Target, a DM13 domain-containing protein from Micrococcaceae: MSATMQGTFQSLADATTGTATLEVNESGAVLQLEDMSTGPGKDLRVMLSPGTLAARAGGELEVSSTKMIEIGPFRAGATQRFVMDSQMWTAMEEPVRSVLIYDYSAKNTRGAAALSDQK

Starting binder, a nanobody (numbered sequentially along the chain): QVQLVESGGGSVQAGGSLRLSCAASGRTSSISEMAWFRQAPGKERENVAVINFVFDRTYYAESVKGRFTISRDNAKNTVYLQMNSLKPEDTAVYYCAAIANGDFMTFSAEFYDYWGQGTQVTVSS

Modelled complex:
């Protein structure tokens, strides 16, 4: 199986911009982040989540699940790639639906990209 | 509120085996993930193996995959690290660490809430 999913980051707890492309194959997956920016922080991590993005009644976006798997440290910039072997890629029992920039110090998600299939 | 105590460290010749234990006490029912980290002199602390109780999954650093096994006992208060085919490069202080009330899996030391005192493993050639 080979599939490509993409999404654009939406701001949640902090202004966050950029794009995510996730390519999945039988050996694992590769996540590519491009043109990423968020506020300053020390312990920012890139996470995969089964949650989707939904607006609340007040218009605030939130991720529909608290489950997530860390795949590596976040760095702002033009391009960052995360190669995941099958051990890491299959660590979550639910399908991956979003990529999060998680702030461990604040214990919140700065921004998230909902992933959709490329057809 | 969680205490971790490592045991089982020691000296062994290359090619040998050791089994580390990490006994947890206190609010152990809140533990969502446990891991082994190690730190060699002059180097940064690095993840060795993770066992996550929410996802029921394990993870191993590439340098130990196939040689080390993380597991837990029936009571779920003790986690083990079976270390086989030991190399001089495995010489380090090994630390047990735990996360309470997490709904995630992580490999990064900065996310771990509780730490043991460490146990020395020395592998001689």
């Amino acid at each position: 199986m080979s599939a490509t999913m993409q999404g654009t980051f939406q701001s949640l707890a902090d202004a966050t911009t950029g794009t995510a492309t996730l390519e999945v194959n039988e050996s694992g997956a590769v996540l590519q982040l491009e043109d990423m920016s968020t506020g300053p922080g020390k312990d920012l991590r890139v996470m995969l989540s089964p949650g989707t993005l939904a607006a609340r009644a007040g218009g605030e976006l939130e991720v529909s699940s608290t489950k997530m798997i860390e795949i590596g440290p976040f760095r702002a910039g033009a391009t960052q790639r995360f190669v995941m072997d099958s051990q890491m890629w299959t660590a979550m029992e639910e399908p991956v639906r979003s990529v999060l920039i998680y702030d461990y110090s604040a214990k919140n998600t700065r921004g998230a990209a909902a992933l959709s299939d490329q057809k | 509120q969680v205490q971790l105590v490592e045991s089982g460290g020691g000296s062994v010749q290359a090619g040998g085996s050791l089994r580390l234990s990490c006994a947890a006490s206190g609010r152990t029912s809140s533990i969502s993930e446990m891991a082994w980290f190690r730190q060699a002199p002059g180097k940064e602390r690095e993840n060795v193996a993770v066992i996550n109780f929410v996802f029921d999954r394990t993870y191993y650093a590439e340098s130990v995959k196939g040689r080390f096994t993380i597991s837990r006992d029936n009571a779920k208060n003790t986690v083990y690290l079976q270390m086989n085919s030991l190399k001089p490069e495995d010489t380090a202080v090994y630390y047990c660490a735990a996360i309470a009330n997490g709904d995630f899996m992580t490999f990064s030391a900065e996310f771990y809430d509780y730490w043991g005192q460490g146990t020395q493993v020395t592998v001689s050639s």

All structures and binding outcomes here were computed, not measured.

## Candidate 1

The binder received p.Val54Arg/p.Asp103Gly/p.Phe104Leu/p.Met105Phe. Val54, in CDR2, had no steady contact. In CDR3, Asp103 hydrogen-bonded to target Thr66, Phe104 lay against target Met68, and Met105 touched target Ile69. The backbones of Asp103 and Met105 also paired with the target's at Met68 and Glu70.

Predicted binding was much weaker, so the starting design remained the template for further mutations. No reliable pose emerged. The backbone pairing may have been disturbed, but no single mutation could be blamed.

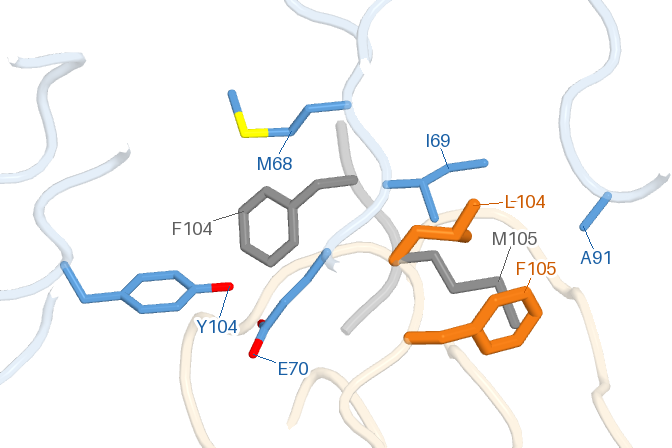
Binder p.Met105Phe/p.Phe104Leu near target Met68, Ile69 and Glu70, with old side chains gray, new ones orange and target residues blue. The close-ups each come from a single predicted structure, whose polar contacts are dashed; some don't hold up in repeat predictions, and the text doesn't count them.

## Candidate 2

The mutation p.Phe55Tyr added a hydroxyl to a CDR2 ring that rested on target Lys67, Met68 and Ile69.

The candidate ranked worse and was dropped. Its placement was uncertain, though a polar group could plausibly be costly on this largely nonpolar patch.

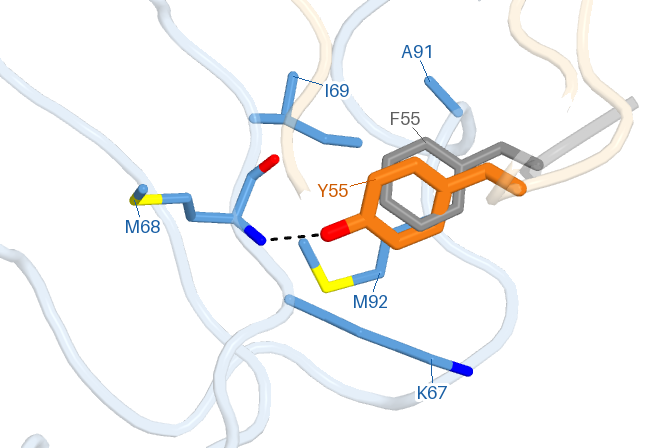
Binder p.Phe55Tyr near target Lys67, Met68 and Ile69.

## Candidate 3

Next came p.Phe55Leu/p.Thr58Asp/p.Tyr59Arg/p.Phe107Thr. Phe55 covered target residues 67–69, Thr58 grazed target Gln87, and Tyr59 leaned on Gln87 and Met88. Phe107, in CDR3, also touched target Met88, and its backbone bonded to target Glu70.

The set was expected to reduce affinity sharply and was discarded. No dependable complex was predicted, perhaps because so much aromatic surface was removed at once.

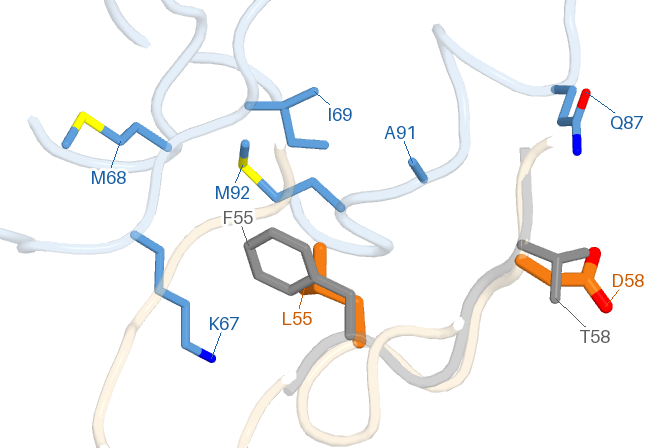
Binder p.Phe55Leu/p.Thr58Asp near target Lys67, Met68, Ile69 and Gln87.

## Candidate 4

In CDR3, p.Ser108Lys replaced a small residue that hydrogen-bonded to target Arg45 and Glu70.

This was far inferior by the score, and serine stayed. The model could not settle on a pose. Although lysine could in principle pair with Glu70, it may have been too long for the space or repelled by Arg45.

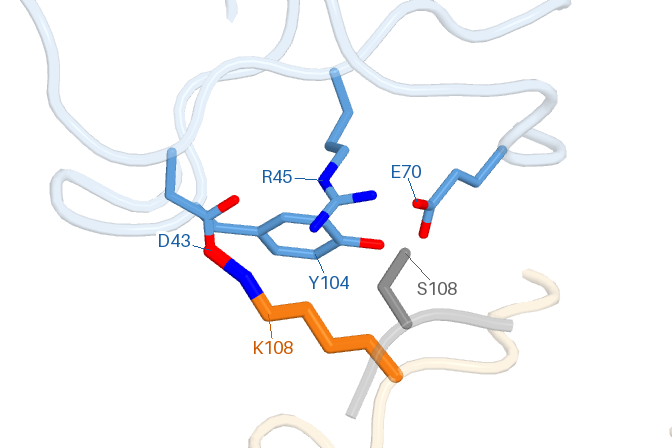
Binder p.Ser108Lys near target Arg45 and Glu70.

## Candidate 5

This candidate carried p.Phe55Ala/p.Arg57Phe/p.Tyr59Trp/p.Ser108Gly. Phe55 and Tyr59 sat on the target's Ile69 and Met88 patches, respectively. Arg57 bonded to the backbone of target Thr90 and touched Ala91, while Ser108 bonded to target Arg45 and Glu70.

It was expected to be a much weaker binder, leaving the template unchanged. Its binding mode was unresolved, and lost packing could not be separated from lost hydrogen bonds as the cause.

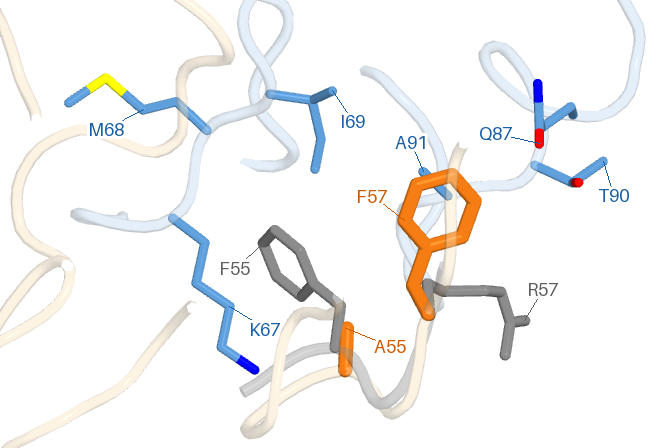
Binder p.Phe55Ala/p.Arg57Phe, laid onto the earlier design's pose, near target Met68, Ile69, Thr90 and Ala91.

## Candidate 6

With p.Phe55Ser, a small polar side chain replaced the ring lying across target Lys67, Met68 and Ile69.

Predicted binding was weaker, and phenylalanine was kept. No trustworthy pose was found. Serine presumably left the nonpolar patch uncovered.

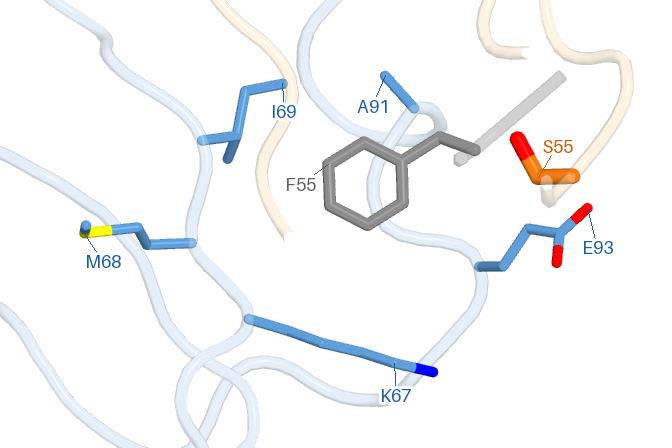
Binder p.Phe55Ser near target Lys67, Met68 and Ile69.

## Candidate 7

The mutation p.Phe111Asp put an acid in place of a CDR3 ring that pressed against target Arg45 and Tyr104.

The candidate ranked far worse and was set aside, with no clear placement on the target. Any attraction to Arg45 was probably outweighed by lost packing, and possibly by repulsion from target Asp43 and Glu70.

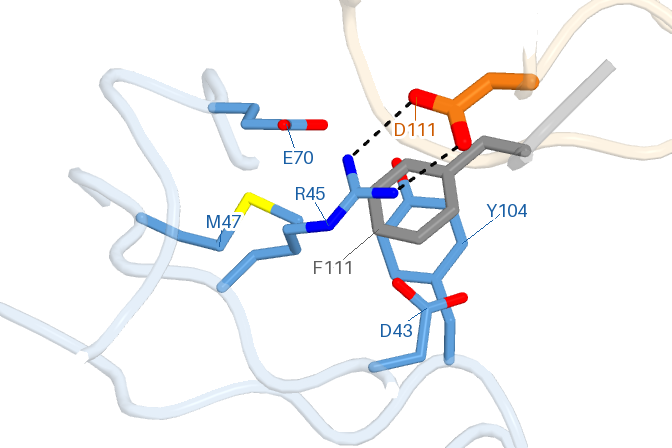
Binder p.Phe111Asp near target Asp43, Arg45, Glu70 and Tyr104.

## Candidate 8

CDR3 was changed by p.Phe104Leu/p.Thr106Tyr/p.Glu110Asp/p.Phe111Asn. Phe104 touched target Met68, and Thr106 bonded to target Glu70. Glu110 formed a salt bridge with target Arg45 while lying near the like-charged Asp43, and Phe111 rested on target Arg45 and Tyr104.

A large reduction in affinity was expected, so nothing was kept. The pose was unreliable. A polar residue at 111 was again a suspect, but the other mutations could also have contributed.

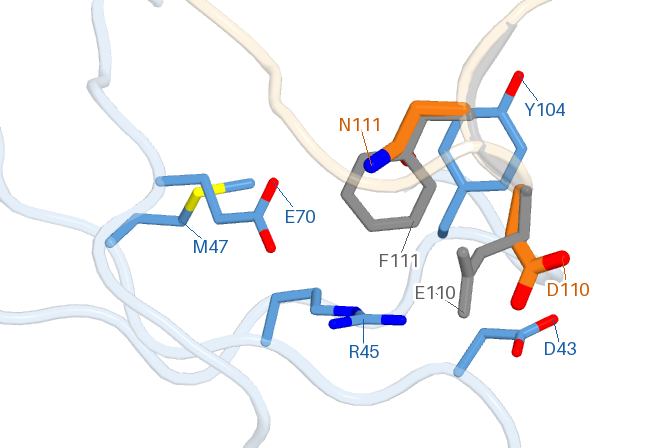
Binder p.Phe111Asn/p.Glu110Asp, laid onto the earlier design's pose, near target Asp43, Arg45 and Tyr104.

## Candidate 9

The mutation p.Phe104Tyr added a hydroxyl to the CDR3 ring that lay against target Met68.

Predicted binding was much stronger, and this became the template. The new tyrosine kept Met68 and also reached the target's own Tyr104, while binder Ser108 lost its bond to target Arg45. Broader aromatic packing may have helped, but the hydroxyl showed no hydrogen bond, and the contacts hardly explained so large a gain.

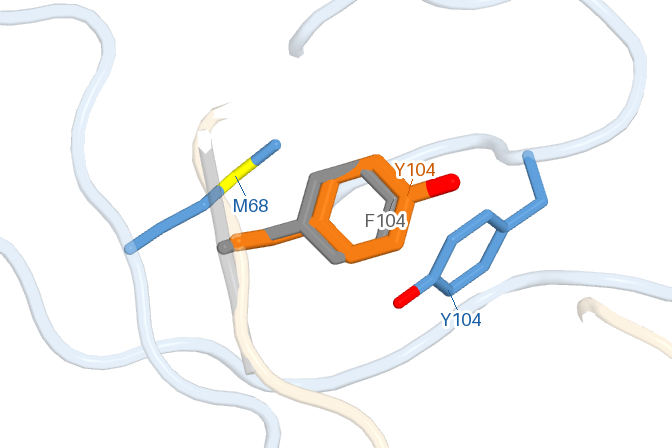
Binder p.Phe104Tyr near target Met68 and Tyr104.

## Candidate 10

The new template received p.Phe55Trp/p.Tyr104Phe/p.Met105Ile/p.Glu110Gln. Phe55 covered target residues 67–69, and binder Tyr104 touched target Met68 and Tyr104. Met105 paired through its backbone with target Met68 and Glu70, and Glu110 held the salt bridge to target Arg45.

The result was far inferior by the score and was abandoned. No credible pose was obtained. Branching at 105 might have strained the pairing, and glutamine could not form a salt bridge, but neither was tested alone.

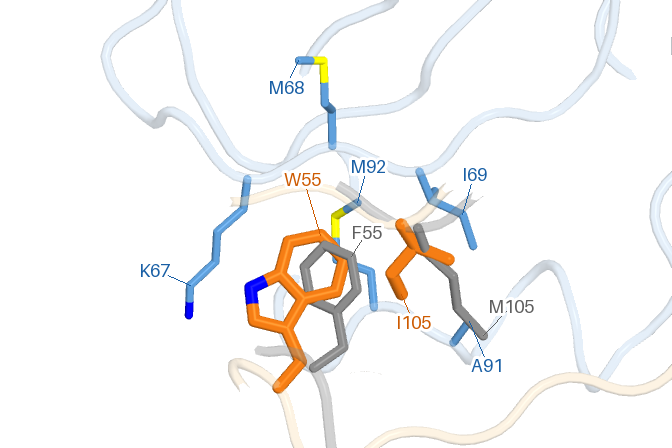
Binder p.Phe55Trp/p.Met105Ile near target Lys67, Met68 and Ile69.

## Candidate 11

Here the mutations were p.Val54Glu/p.Asp103Ile/p.Phe107Arg/p.Ser108Trp. Val54 brushed target Lys67, Asp103 bonded to target Thr66 and Met68, Phe107 sat on target Met88, and Ser108 bonded to target Glu70.

Expected to be a much weaker binder, the candidate went no further. Its position on the target was uncertain. Swapping polar residues for greasy ones, and the reverse, probably mismatched several sites.

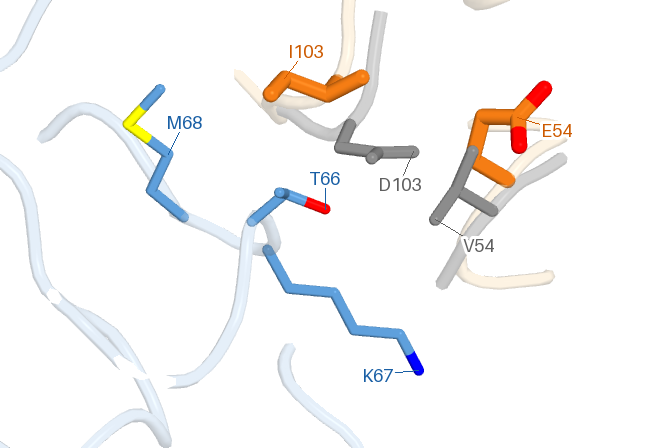
Binder p.Asp103Ile/p.Val54Glu near target Thr66, Lys67 and Met68.

## Candidate 12

The mutation p.Phe107Trp enlarged the CDR3 ring resting on target Met88.

It ranked worse, and the template stood. Tryptophan touched target Ile69 and Glu70 as well as Met88, and binder Phe55 gained target Met92. These added contacts did not explain the decline, though the larger ring may have fitted with some strain.

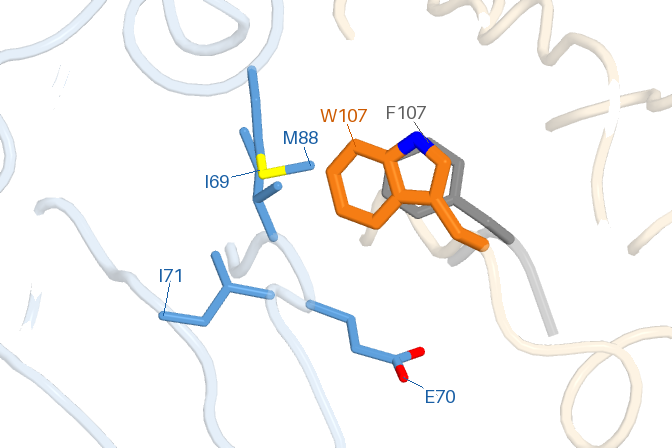
Binder p.Phe107Trp near target Ile69, Glu70 and Met88.

## Candidate 13

This candidate combined p.Phe55Trp/p.Arg57Tyr/p.Tyr59Leu/p.Phe111Leu. Phe55 lay on target residues 67–69, Tyr59 on target Gln87 and Met88, and Phe111 on target Asp43, Arg45 and Tyr104. In this template, Arg57 formed a salt bridge with target Glu93 besides bonding to Thr90.

Predicted binding was far weaker, and the set was rejected. No pose could be trusted. Losing the charge at 57 or the ring at 59 were possible causes, neither of them isolated.

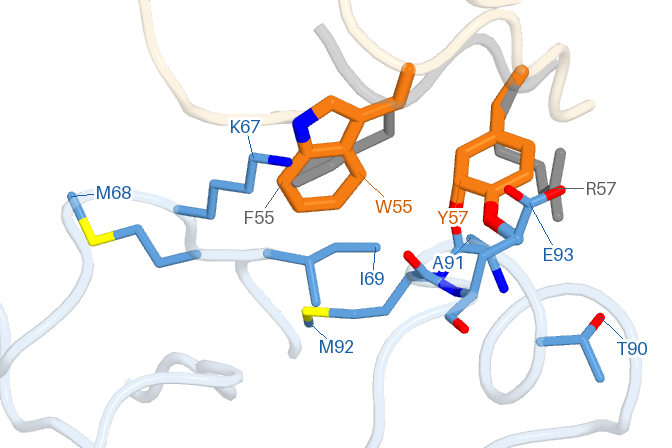
Binder p.Phe55Trp/p.Arg57Tyr near target Ile69, Thr90, Ala91 and Glu93.

## Candidate 14

With p.Phe111Tyr, a hydroxyl was added to the ring lying against target Asp43, Arg45 and Tyr104.

The mutation was expected to reduce affinity and was not retained. Tyrosine preserved the packing and hydrogen-bonded to Arg45. Binder Ser108 also bonded to Arg45, and binder Arg57 to the backbone of target Ala91. The extra bonds may not have repaid the cost of stripping water from polar groups.

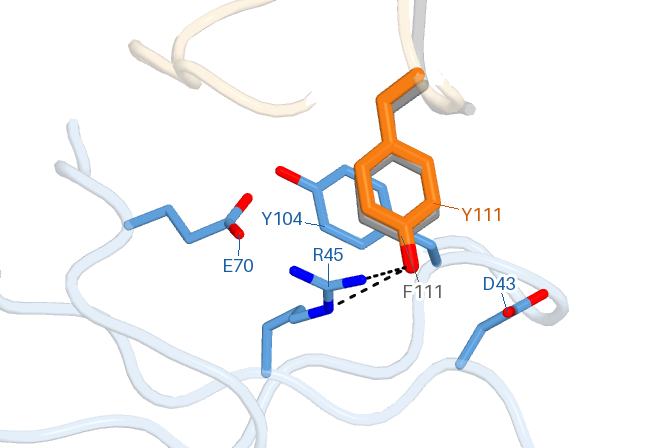
Binder p.Phe111Tyr near target Asp43, Arg45 and Tyr104.

## Candidate 15

At the same position, p.Phe111Leu exchanged the ring on target Asp43, Arg45 and Tyr104 for a smaller aliphatic side chain.

The candidate was inferior by the score, so phenylalanine stayed. Leucine touched only target Tyr104, although binder Phe55 gained target Met92. Lost contact with Asp43 and Arg45 was a plausible reason in this template.

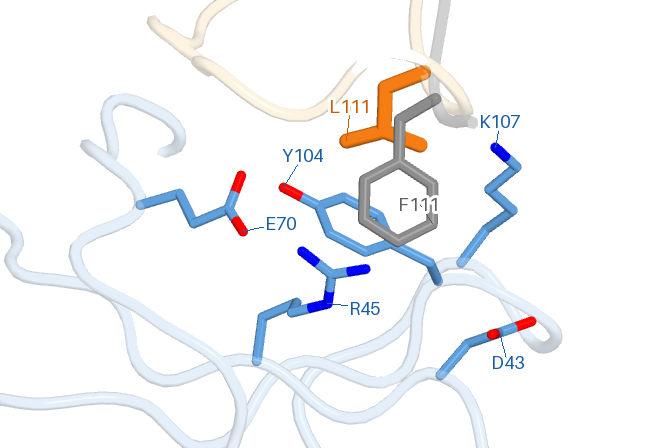
Binder p.Phe111Leu near target Asp43, Arg45 and Tyr104.

## Candidate 16

In CDR2, p.Thr58Ser removed a methyl group from a residue that only skimmed target Gln87.

This was expected to enhance affinity, and it became the template. Serine was just as peripheral, and binder Phe55 gained target Met92. That contact had also appeared in candidates 12 and 15, which ranked worse, so it was not a sufficient explanation. An indirect effect on the loop was possible.

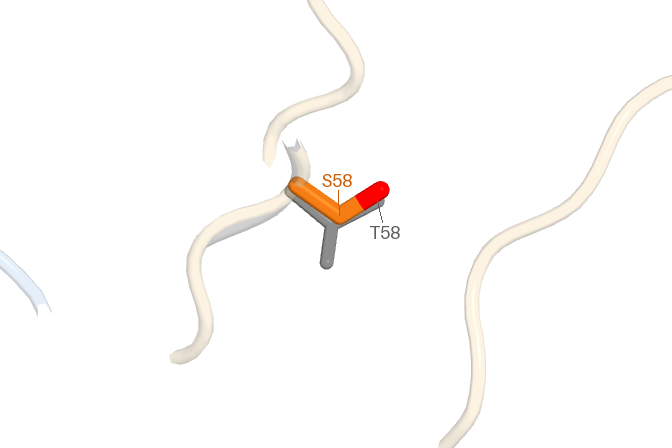
Binder p.Thr58Ser, with no target residue close enough to be drawn.

## Candidate 17

The template next received p.Phe55Trp/p.Tyr104Phe/p.Thr106Val/p.Phe111Leu. Phe55 touched target residues 67–69 and Met92, and binder Tyr104 touched target Met68 and Tyr104. Thr106 hydrogen-bonded to target Glu70, and Phe111 lay against target Asp43, Arg45, Glu70 and Tyr104.

The candidate ranked better, and all four mutations entered the template. Trp55 extended its coverage to target Ala91, Phe104 kept both partners, and Val106 touched Glu70 without the hydrogen bond. Leu111 rested on target Arg45 and Tyr104 and bonded to the latter through its backbone. Binder Asp103 gained a bond to the backbone of target Lys67, while binder Phe107 gained packing on target Ile69 and a backbone bond to Glu70.

CDR3 may have seated more closely, but no mutation could be credited alone. Leu111 had ranked worse by itself and Trp55 had appeared in two poorly ranked sets, suggesting that context mattered.

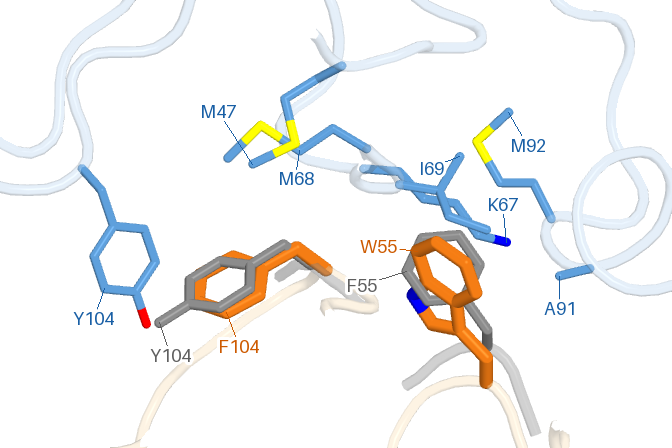
Binder p.Phe55Trp/p.Tyr104Phe near target Met68, Ile69, Ala91, Met92 and Tyr104.

## Candidate 18

The mutations were p.Ser58Arg/p.Tyr59Phe/p.Ile99Pro/p.Phe104Tyr. Ser58 grazed target Gln87, and Tyr59 lay on target Gln87 and Met88. In CDR3, Ile99 brushed target Tyr104, and Phe104 touched target Met68 and Tyr104.

Predicted binding was much weaker, and the template was kept. Arg58 stayed peripheral, Phe59 lost Met88, and neither Pro99 nor binder Tyr104 held contact with target Tyr104. Binder Asp103 lost its bond to the Lys67 backbone. New contacts from binder Lys65, Leu111 and Asp113 to target Asp85, Glu70 and Tyr104, respectively, apparently did not compensate. Since tyrosine at 104 had helped earlier, distortion of CDR3 by proline was a plausible but untested cause.

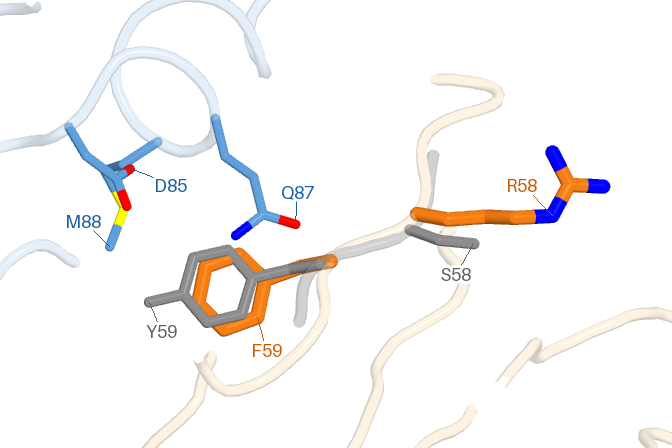
Binder p.Tyr59Phe/p.Ser58Arg near target Asp85, Gln87 and Met88.

## Final design

Candidate 17 was the best overall, ranking far better than the start with a confidently predicted interface. Its net changes were p.Phe55Trp/p.Thr58Ser/p.Thr106Val/p.Phe111Leu, as position 104 had returned to phenylalanine.

Final sequence: QVQLVESGGGSVQAGGSLRLSCAASGRTSSISEMAWFRQAPGKERENVAVINFVWDRSYYAESVKGRFTISRDNAKNTVYLQMNSLKPEDTAVYYCAAIANGDFMVFSAELYDYWGQGTQVTVSS

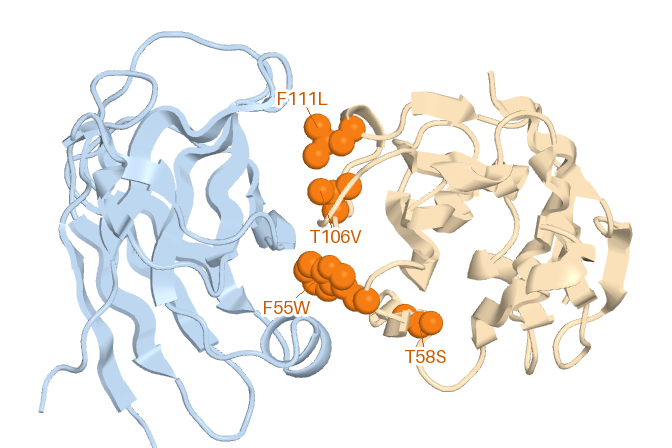
The whole final complex, with the target pale blue, the binder pale orange and side chains that differ from the start as orange spheres.

## What the target wants

The predictions favored a CDR3 that runs along target residues 66–70, with binder Asp103 bonding to Thr66 and Lys67 and the backbones of Asp103, Met105 and Phe107 bonding to Met68 and Glu70. Around this, they favored nonpolar rings: Phe or Trp at binder 55 over target Ile69 and Met92, Phe or Tyr at 104 between target Met68 and Tyr104, and Phe at 107 on target Met88. Position 111 suited a hydrophobic residue against target Arg45 and Tyr104, with Leu favored only in combination.

At the edges, the best models kept binder Arg57 by target Thr90 and Glu93, Tyr59 on target Gln87 and Met88, and Glu110 paired with target Arg45, although none was mutated alone. Serine was favored at 58 and at 108, where it bonds to target Glu70. Position 106 tolerated valine in the final combination.

The predictions disfavored Ser or Tyr at 55, Trp at 107, Lys at 108, and Asp or Tyr at 111, as well as most sets that changed several contact residues at once. Extra contacts alone did not guarantee stronger predicted binding.